User: What is the target?

Reply: It is a PadR N-terminal domain-containing transcription regulator from a Candidatus Bathyarchaeota archaeon, possibly just one domain of the protein. All structures and binding outcomes here are predictions from modeled complexes, not measurements.

User: Here is the target: MASVGAAGNSGVSKMKREFIERIVTSFLDVIVMAHFRDKSFSGYDVLTFVQKQHGLLLSPGTVYSRLYSMEREGLIKLVARRGKKRVYRLTDLGRLMVDVATSMDEIKAFIIKIFEQ

And the starting 67-residue minibinder: MSKKERKAYRFALRLFLRSLRLILEALNEEDDDDDDEDFEEIKEAAKELLDRFEERLREFEERYDDD

Predicted complex (target, then binder):
């Protein structure tokens, strides 16, 4: 038996962490833009923020890939380089998009439902 | 609604559609062996929300069919 007790305690804890990581990763763009809406940031700042806020150590490649995509889509722009370190800010479109996205009550209700189970 | 606001709204819808699809992929990967009733509820909620956002985007693009 998947040891209902163990699955309920250990298995649920493992699934909860992996599930939270998938949620955070799935919403990474909005999470990044919401937190850094009005300030400069690098990929390192994103990694540090996610670790501090959610206890997750995302792959640097995952974070950098998302930042490159957001830059290509015009949501963030490069404002400085220090060697290989890229520093970004949101564009006007990025700020407007994140404001719209964070106002969508259906997403908020979905997140609440997940965590209130 | 301004042209920039429409672009931002469309982008937000597309972003959440991608996010919901990724979440459903993850839930389906854990579906085969030890289904949890909580995960099934979340999966059905995600499917419903995905369908609603797809319809909303379709209606939005039809109403504001511009480049």
């Amino acid at each position: 038996m998947a040891s209902v007790g163990a699955a309920g305690n250990s298995g649920v804890s493992k699934m909860k962490r992996e599930f939270i990581e998938r949620i955070v990763t799935s919403f990474l763009d909005v999470i990044v833009m919401a937190h850094f809406r009005d300030k400069s940031f690098s990929g390192y700042d994103v990694l540090t923020f996610v670790q501090k806020q959610h206890g997750l150590l995302l792959s640097p490649g995952t974070v950098y890939s998302r930042l490159y995509s957001m830059e290509r889509e015009g949501l963030i722009k490069l404002v400085a380089r220090r060697g290989k370190k890229r520093v970004y800010r949101l564009t006007d479109l990025g700020r407007l998009m994140v404001d719209v996205a964070t106002s969508m009550d259906e997403i908020k209700a979905f997140i609440i439902k997940i965590f209130e189970q | 609604m301004s042209k920039k606001e429409r672009k931002a709204y469309r982008f937000a819808l597309r972003l959440f559609l991608r996010s919901l699809r990724l979440i459903l992929e993850a839930l389906n990967e854990e579906d085969d062996d030890d289904d949890d009733e909580d995960f099934e509820e979340i999966k059905e909620a995600a499917k419903e929300l995905l369908d609603r956002f797809e319809e909303r985007l379709r209606e939005f693009e039809e109403r504001y069919d511009d480049d």

Where does it sit?

Reply: Its two helices lie on a largely helical, hydrophobic site. Helix 1 runs past the target's Leu96, Met97, Ala101, Phe27 and Ser26, while helix 2 covers the target's Glu106, Phe110 and Ile114.

User: For the first round, does S19Q make the binder stick better?

Reply: No, predicted binding is far worse. The binder's Ser19, in helix 1, sits against the target's Ser26 and Phe27 and hydrogen-bonds to the Ser26 backbone. With glutamine there is no reliable pose, perhaps because the longer side chain lacks room.

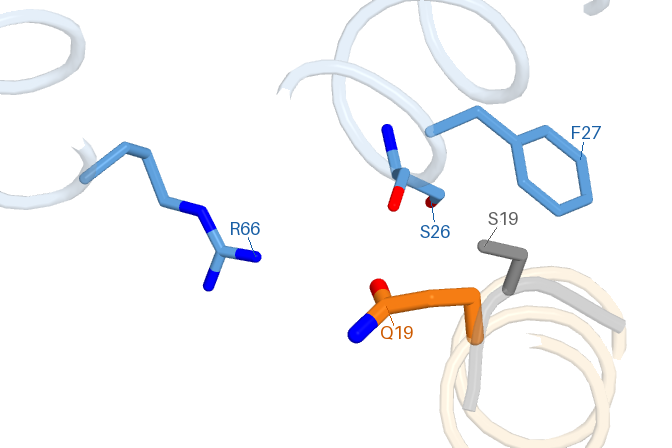
S19Q near the target's Ser26, Phe27 and Arg66, with the old side chain gray, the new one orange and target residues blue. Only one of the repeated predictions is pictured each time, with dashes for its possible hydrogen bonds; the description keeps to bonds found in a majority of the models.

User: Which direction does binding move with R56F?

Reply: Sharply downward, in the prediction. Arg56 on helix 2 forms a salt bridge with the target's Glu106. Phenylalanine cannot pair with that charge, which may be why no convincing complex emerges.

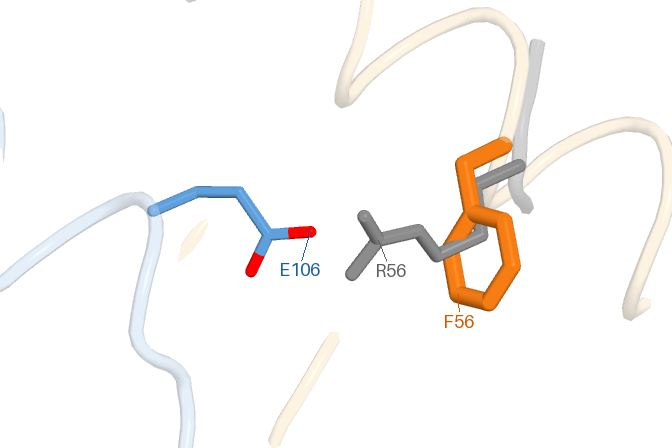
R56F, laid onto the earlier design's pose, beside the target's Glu106.

User: What would you expect from L20A?

Reply: Expect much weaker binding. Leu20 on helix 1 rests against the target's Phe110. Alanine probably leaves a hydrophobic gap, and the binder's placement becomes uncertain.

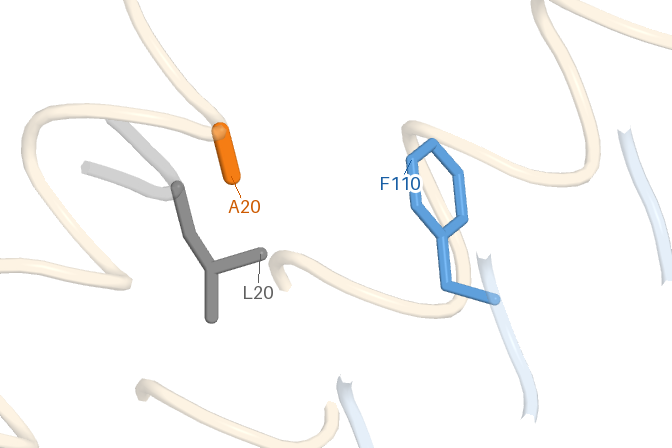
L20A beside the target's Phe110.

User: Does I42V+L49M do anything to binding?

Reply: Yes, it is predicted to weaken it. Both lie on helix 2. Val42 keeps isoleucine's contacts with the target's Phe19, Phe110 and Ile114 and adds Gln117. Met49 keeps the target's Glu106 and Phe110 and adds Ile107. These contacts don't explain the decline, and neither change can be singled out.

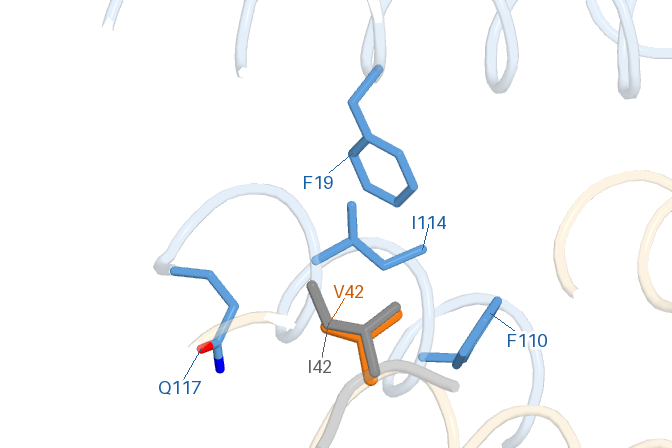
I42V with the target's Phe19, Phe110, Ile114 and Gln117.

User: Is binding preserved in the A12I variant?

Reply: No, modeled binding is greatly reduced. Ala12 on helix 1 nestles against the target's Met97 and Ala101. Branched isoleucine likely crowds that spot, and no dependable pose is found.

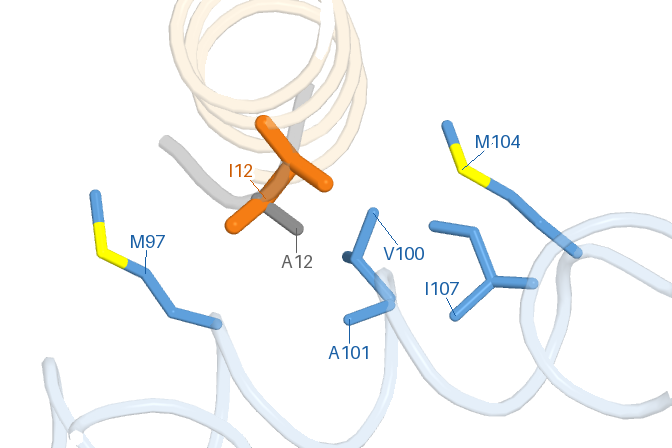
A12I among the target's Met97, Val100, Ala101, Met104 and Ile107.

User: Does L15F help the binder hold on?

Reply: Yes, it improves predicted binding. Leu15 on helix 1 touches the target's Asp29, Val30 and Met97. Phenylalanine keeps all three and reaches the target's Phe27, suggesting that the ring fills this mostly hydrophobic patch better. L15F enters the parent sequence.

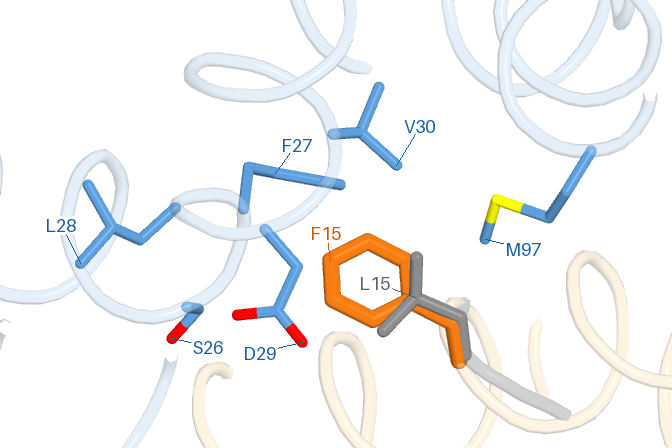
L15F with the target's Phe27, Asp29, Val30 and Met97.

User: Which way does F53M take that new parent?

Reply: Steeply downward, by prediction. Phe53 on helix 2 covers the target's Met104, Glu106 and Ile107, and methionine loses Glu106. Although the binder's Leu49 gains Ile107, its Ala12, Glu29 and Ile42 lose the target's Met97, Arg22 and Ile114, respectively. The rigid ring may help seat the whole binder.

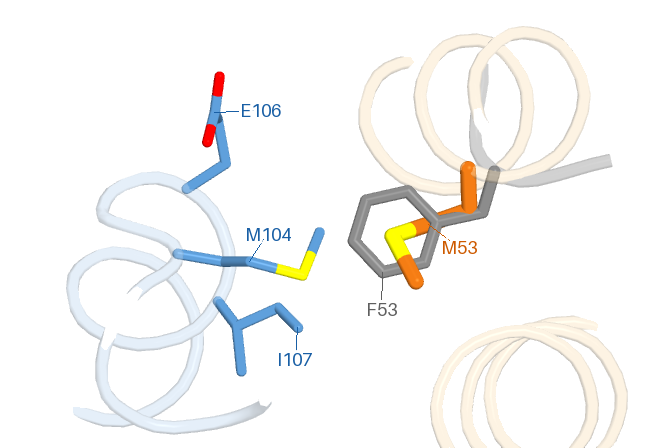
F53M beside the target's Met104, Glu106 and Ile107.

User: What should I expect from S19Q now that the binder has Phe15?

Reply: Expect much weaker binding again. Gln19 still touches the target's Ser26 and Phe27, but the backbone hydrogen bond is gone. The binder's Ala12 also loses Met97, and its Ile23 loses Ser26. Serine seems to offer both a close fit and a well-placed hydroxyl.

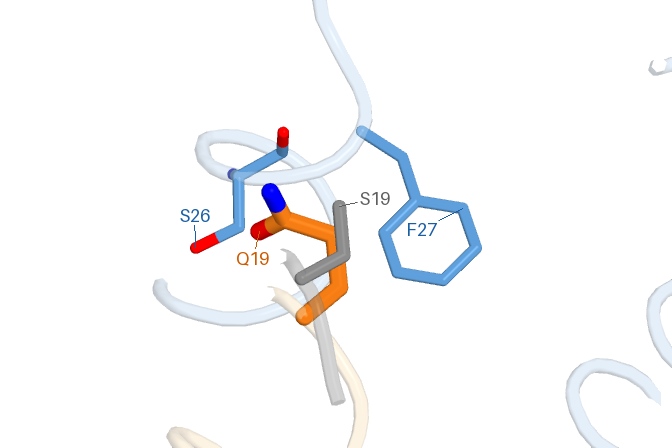
S19Q against the target's Ser26 and Phe27.

User: Does L22A+I42W have any effect?

Reply: Yes, modeled binding weakens. Position 22 on helix 1 only grazes the target's Ser26 either way. Trp42 keeps the target's Ile114 but trades Phe110 and Gln117 for Lys16, Phe19 and Ile20. The binder's Leu20 and Ile23 lose Phe110 too. Tryptophan's bulk may disrupt packing there, though this round doesn't separate the changes.

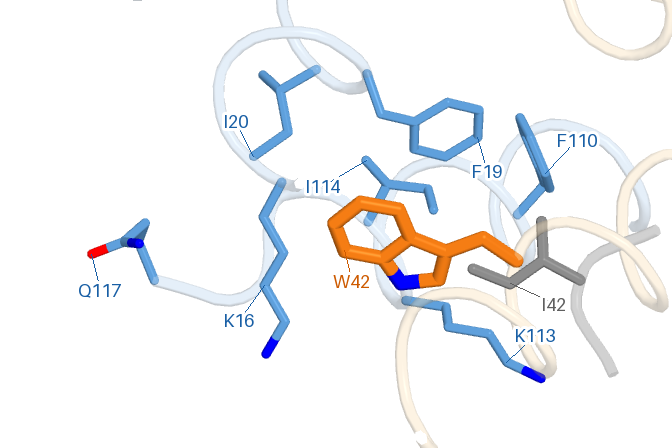
I42W among the target's Lys16, Phe19, Ile20, Phe110, Ile114 and Gln117.

User: Does binding hold up with F16V?

Reply: No, it is predicted to fall. Phe16 on helix 1 spans the target's Phe27, Val30, Ala101, Met104 and Ile107, while valine reaches only Ile107. The binder's Tyr9 loses Met104 and its Ala12 loses Met97, although its Lys4 gains a salt bridge to Asp92. Valine appears too small for this pocket.

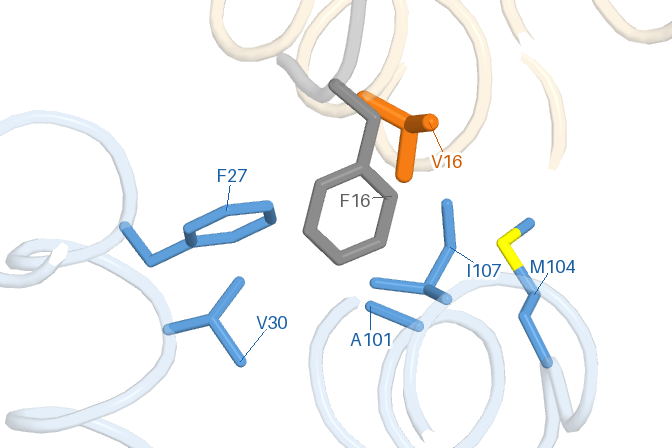
F16V with the target's Phe27, Val30, Ala101, Met104 and Ile107.

User: Does L13A tighten the interaction?

Reply: No, it makes predicted binding much worse. Leu13 on helix 1 leans on the target's Met104. Alanine gives no trustworthy pose, plausibly because it leaves that greasy side chain uncovered.

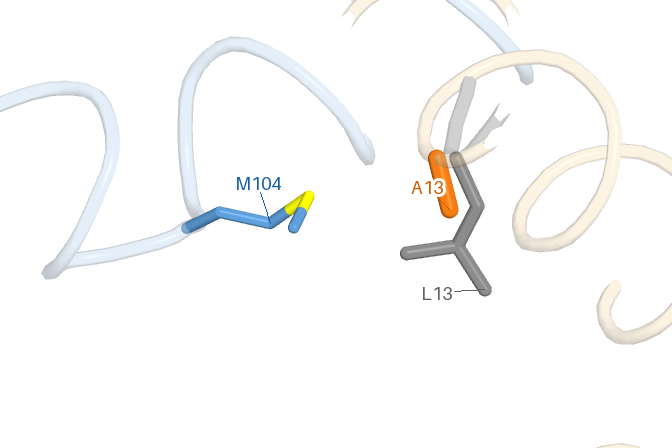
L13A beside the target's Met104.

User: Where does binding go with E41D?

Reply: Nowhere; the prediction stays about flat. Glu41 on helix 2 makes a salt bridge with the target's Lys113 and a hydrogen bond with Gln117. The shorter aspartate merely brushes Lys113, so those polar links seem to add little. The parent sequence keeps Glu41.

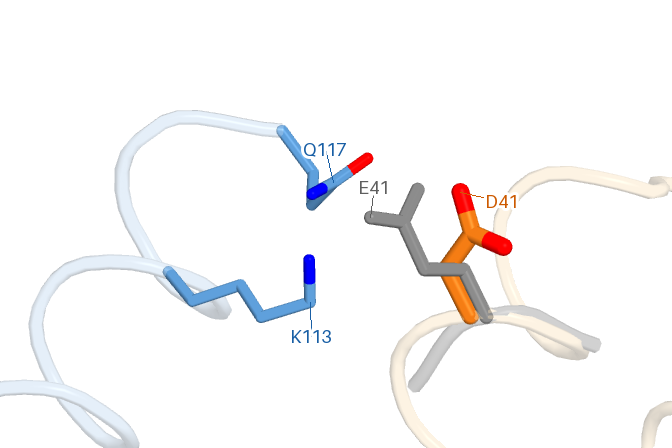
E41D near the target's Lys113 and Gln117.

User: What would you anticipate for A12G+F15L?

Reply: Far weaker predicted binding, with no settled pose. The binder's Ala12 had touched the target's Met97, Val100 and Ala101, and its Phe15 had touched Phe27, Asp29, Val30 and Met97. Leucine undoes an earlier gain, but it did allow a pose in the starting design. Glycine therefore probably contributes, by removing a methyl group and loosening the helix.

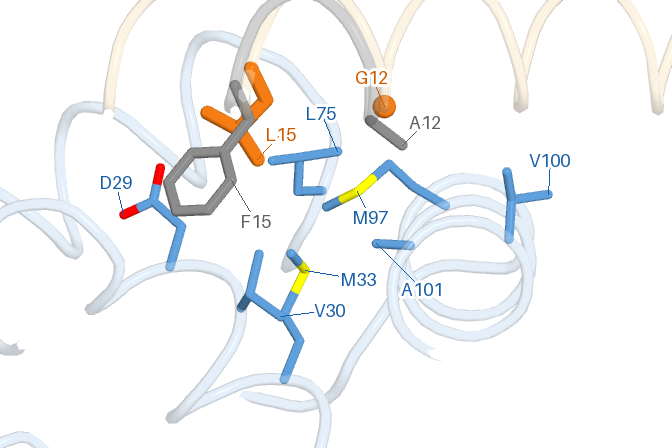
F15L+A12G near the target's Asp29, Val30, Met97, Val100 and Ala101.

User: Does K7R+S19R affect binding?

Reply: Yes, it weakens it greatly in the model, leaving no credible pose. Lys7 on helix 1 had touched the target's Leu93, and Ser19 had bonded to the target's Ser26 backbone. Crowding at position 19 would fit the glutamine results, but K7R may share the blame.

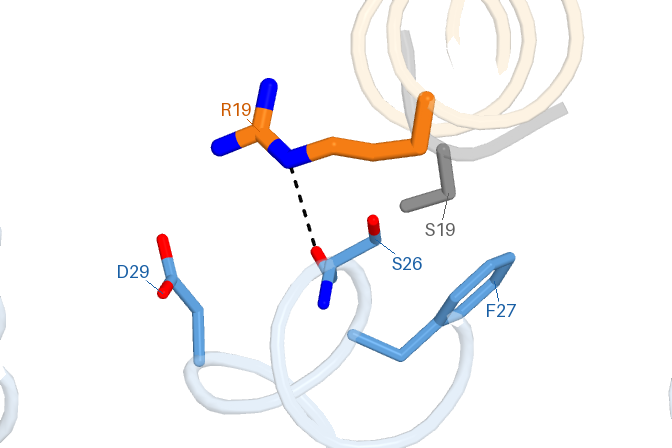
S19R near the target's Ser26, Phe27 and Asp29.

User: Is binding maintained with E30H?

Reply: Yes, predicted binding is essentially preserved. Glu30, in the binder's loop, has no lasting target contact. Histidine meets the target's Met15, apparently to little benefit, and is not carried forward.

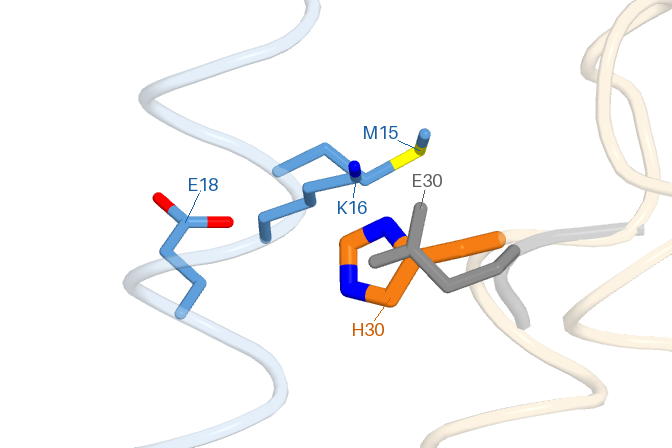
E30H near the target's Met15, Lys16 and Glu18.

User: Does F16Y make the binder stick better?

Reply: Yes, modeled binding improves. Tyrosine keeps the ring's contacts with the target's Phe27, Val30, Ala101, Met104 and Ile107 and adds a hydrogen bond to the Ala101 backbone. The hydroxyl likely anchors a ring that already fills the pocket. F16Y joins L15F in the parent sequence.

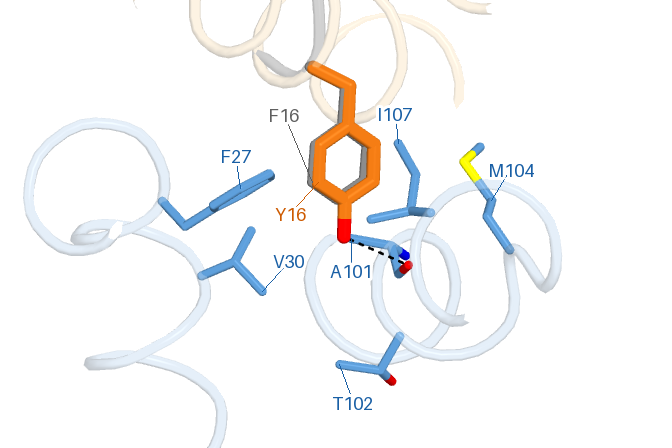
F16Y with the target's Phe27, Val30, Ala101, Met104 and Ile107.

User: Which direction does binding move with K7L+D36S?

Reply: It stays roughly level in the prediction. Leu7 touches the target's Leu93 as lysine did, and binder loop position 36 makes no persistent contact before or after. The parent sequence is unchanged.

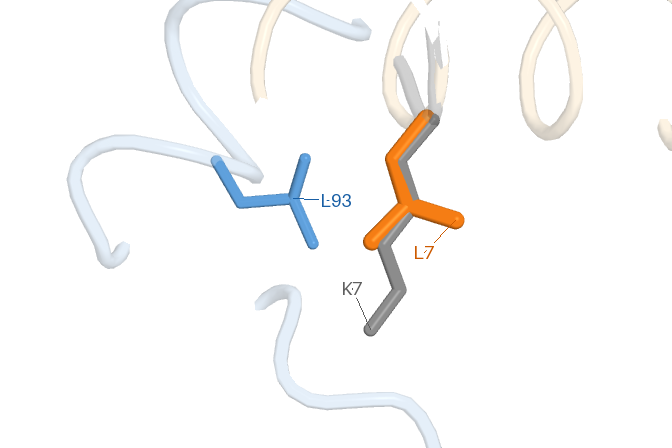
K7L beside the target's Leu93.

User: What would you expect from F11M+E30R?

Reply: Expect stronger binding. Met11 on helix 1 touches the target's Glu73, Leu75 and Leu93, as phenylalanine did. In the loop, Glu30 skimmed the target's Lys16 and Phe19, while Arg30 skims Met15. The contacts don't explain the gain, and neither change can be credited alone. Both enter the parent sequence.

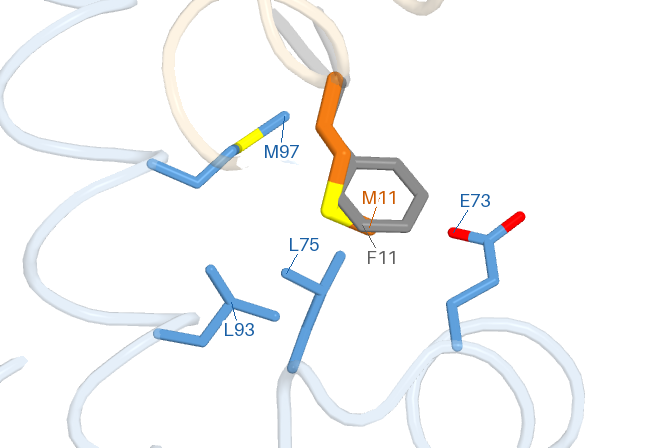
F11M with the target's Glu73, Leu75, Leu93 and Met97.

User: Which design is best overall?

Reply: The one carrying F11M+L15F+F16Y+E30R, which has a confidently modeled interface and is predicted to bind far better than the start.

Its sequence is: MSKKERKAYRMALRFYLRSLRLILEALNERDDDDDDEDFEEIKEAAKELLDRFEERLREFEERYDDD

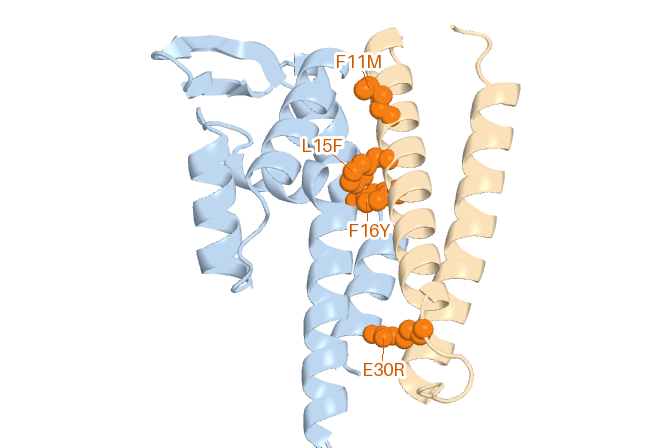
The final complex, with the target pale blue, the binder pale orange and side chains that differ from the start as orange spheres.

User: So what does this target want from a binder?

Reply: The predictions favor aromatic rings at binder positions 15 and 16: phenylalanine against the target's Phe27, Val30 and Met97, and tyrosine bonding to the Ala101 backbone. They favor small residues where helix 1 presses close, with alanine at 12 and serine at 19, whose hydroxyl can reach the target's Ser26 backbone.

Around these, they favor keeping the binder's Leu13 on the target's Met104, Leu20 on Phe110, Phe53 over Met104 and Ile107, and Arg56 paired with Glu106. The binder's Ile42 and Leu49 look worth keeping, and Met11 with Arg30 is favored, though all that evidence comes from paired changes. Binder positions 7, 30, 36 and 41 appear more tolerant.

The changes to avoid, by these predictions, are enlarging binder positions 12 or 19, shrinking 13, 16 or 20, and giving up the ring at 53 or the positive charge at 56.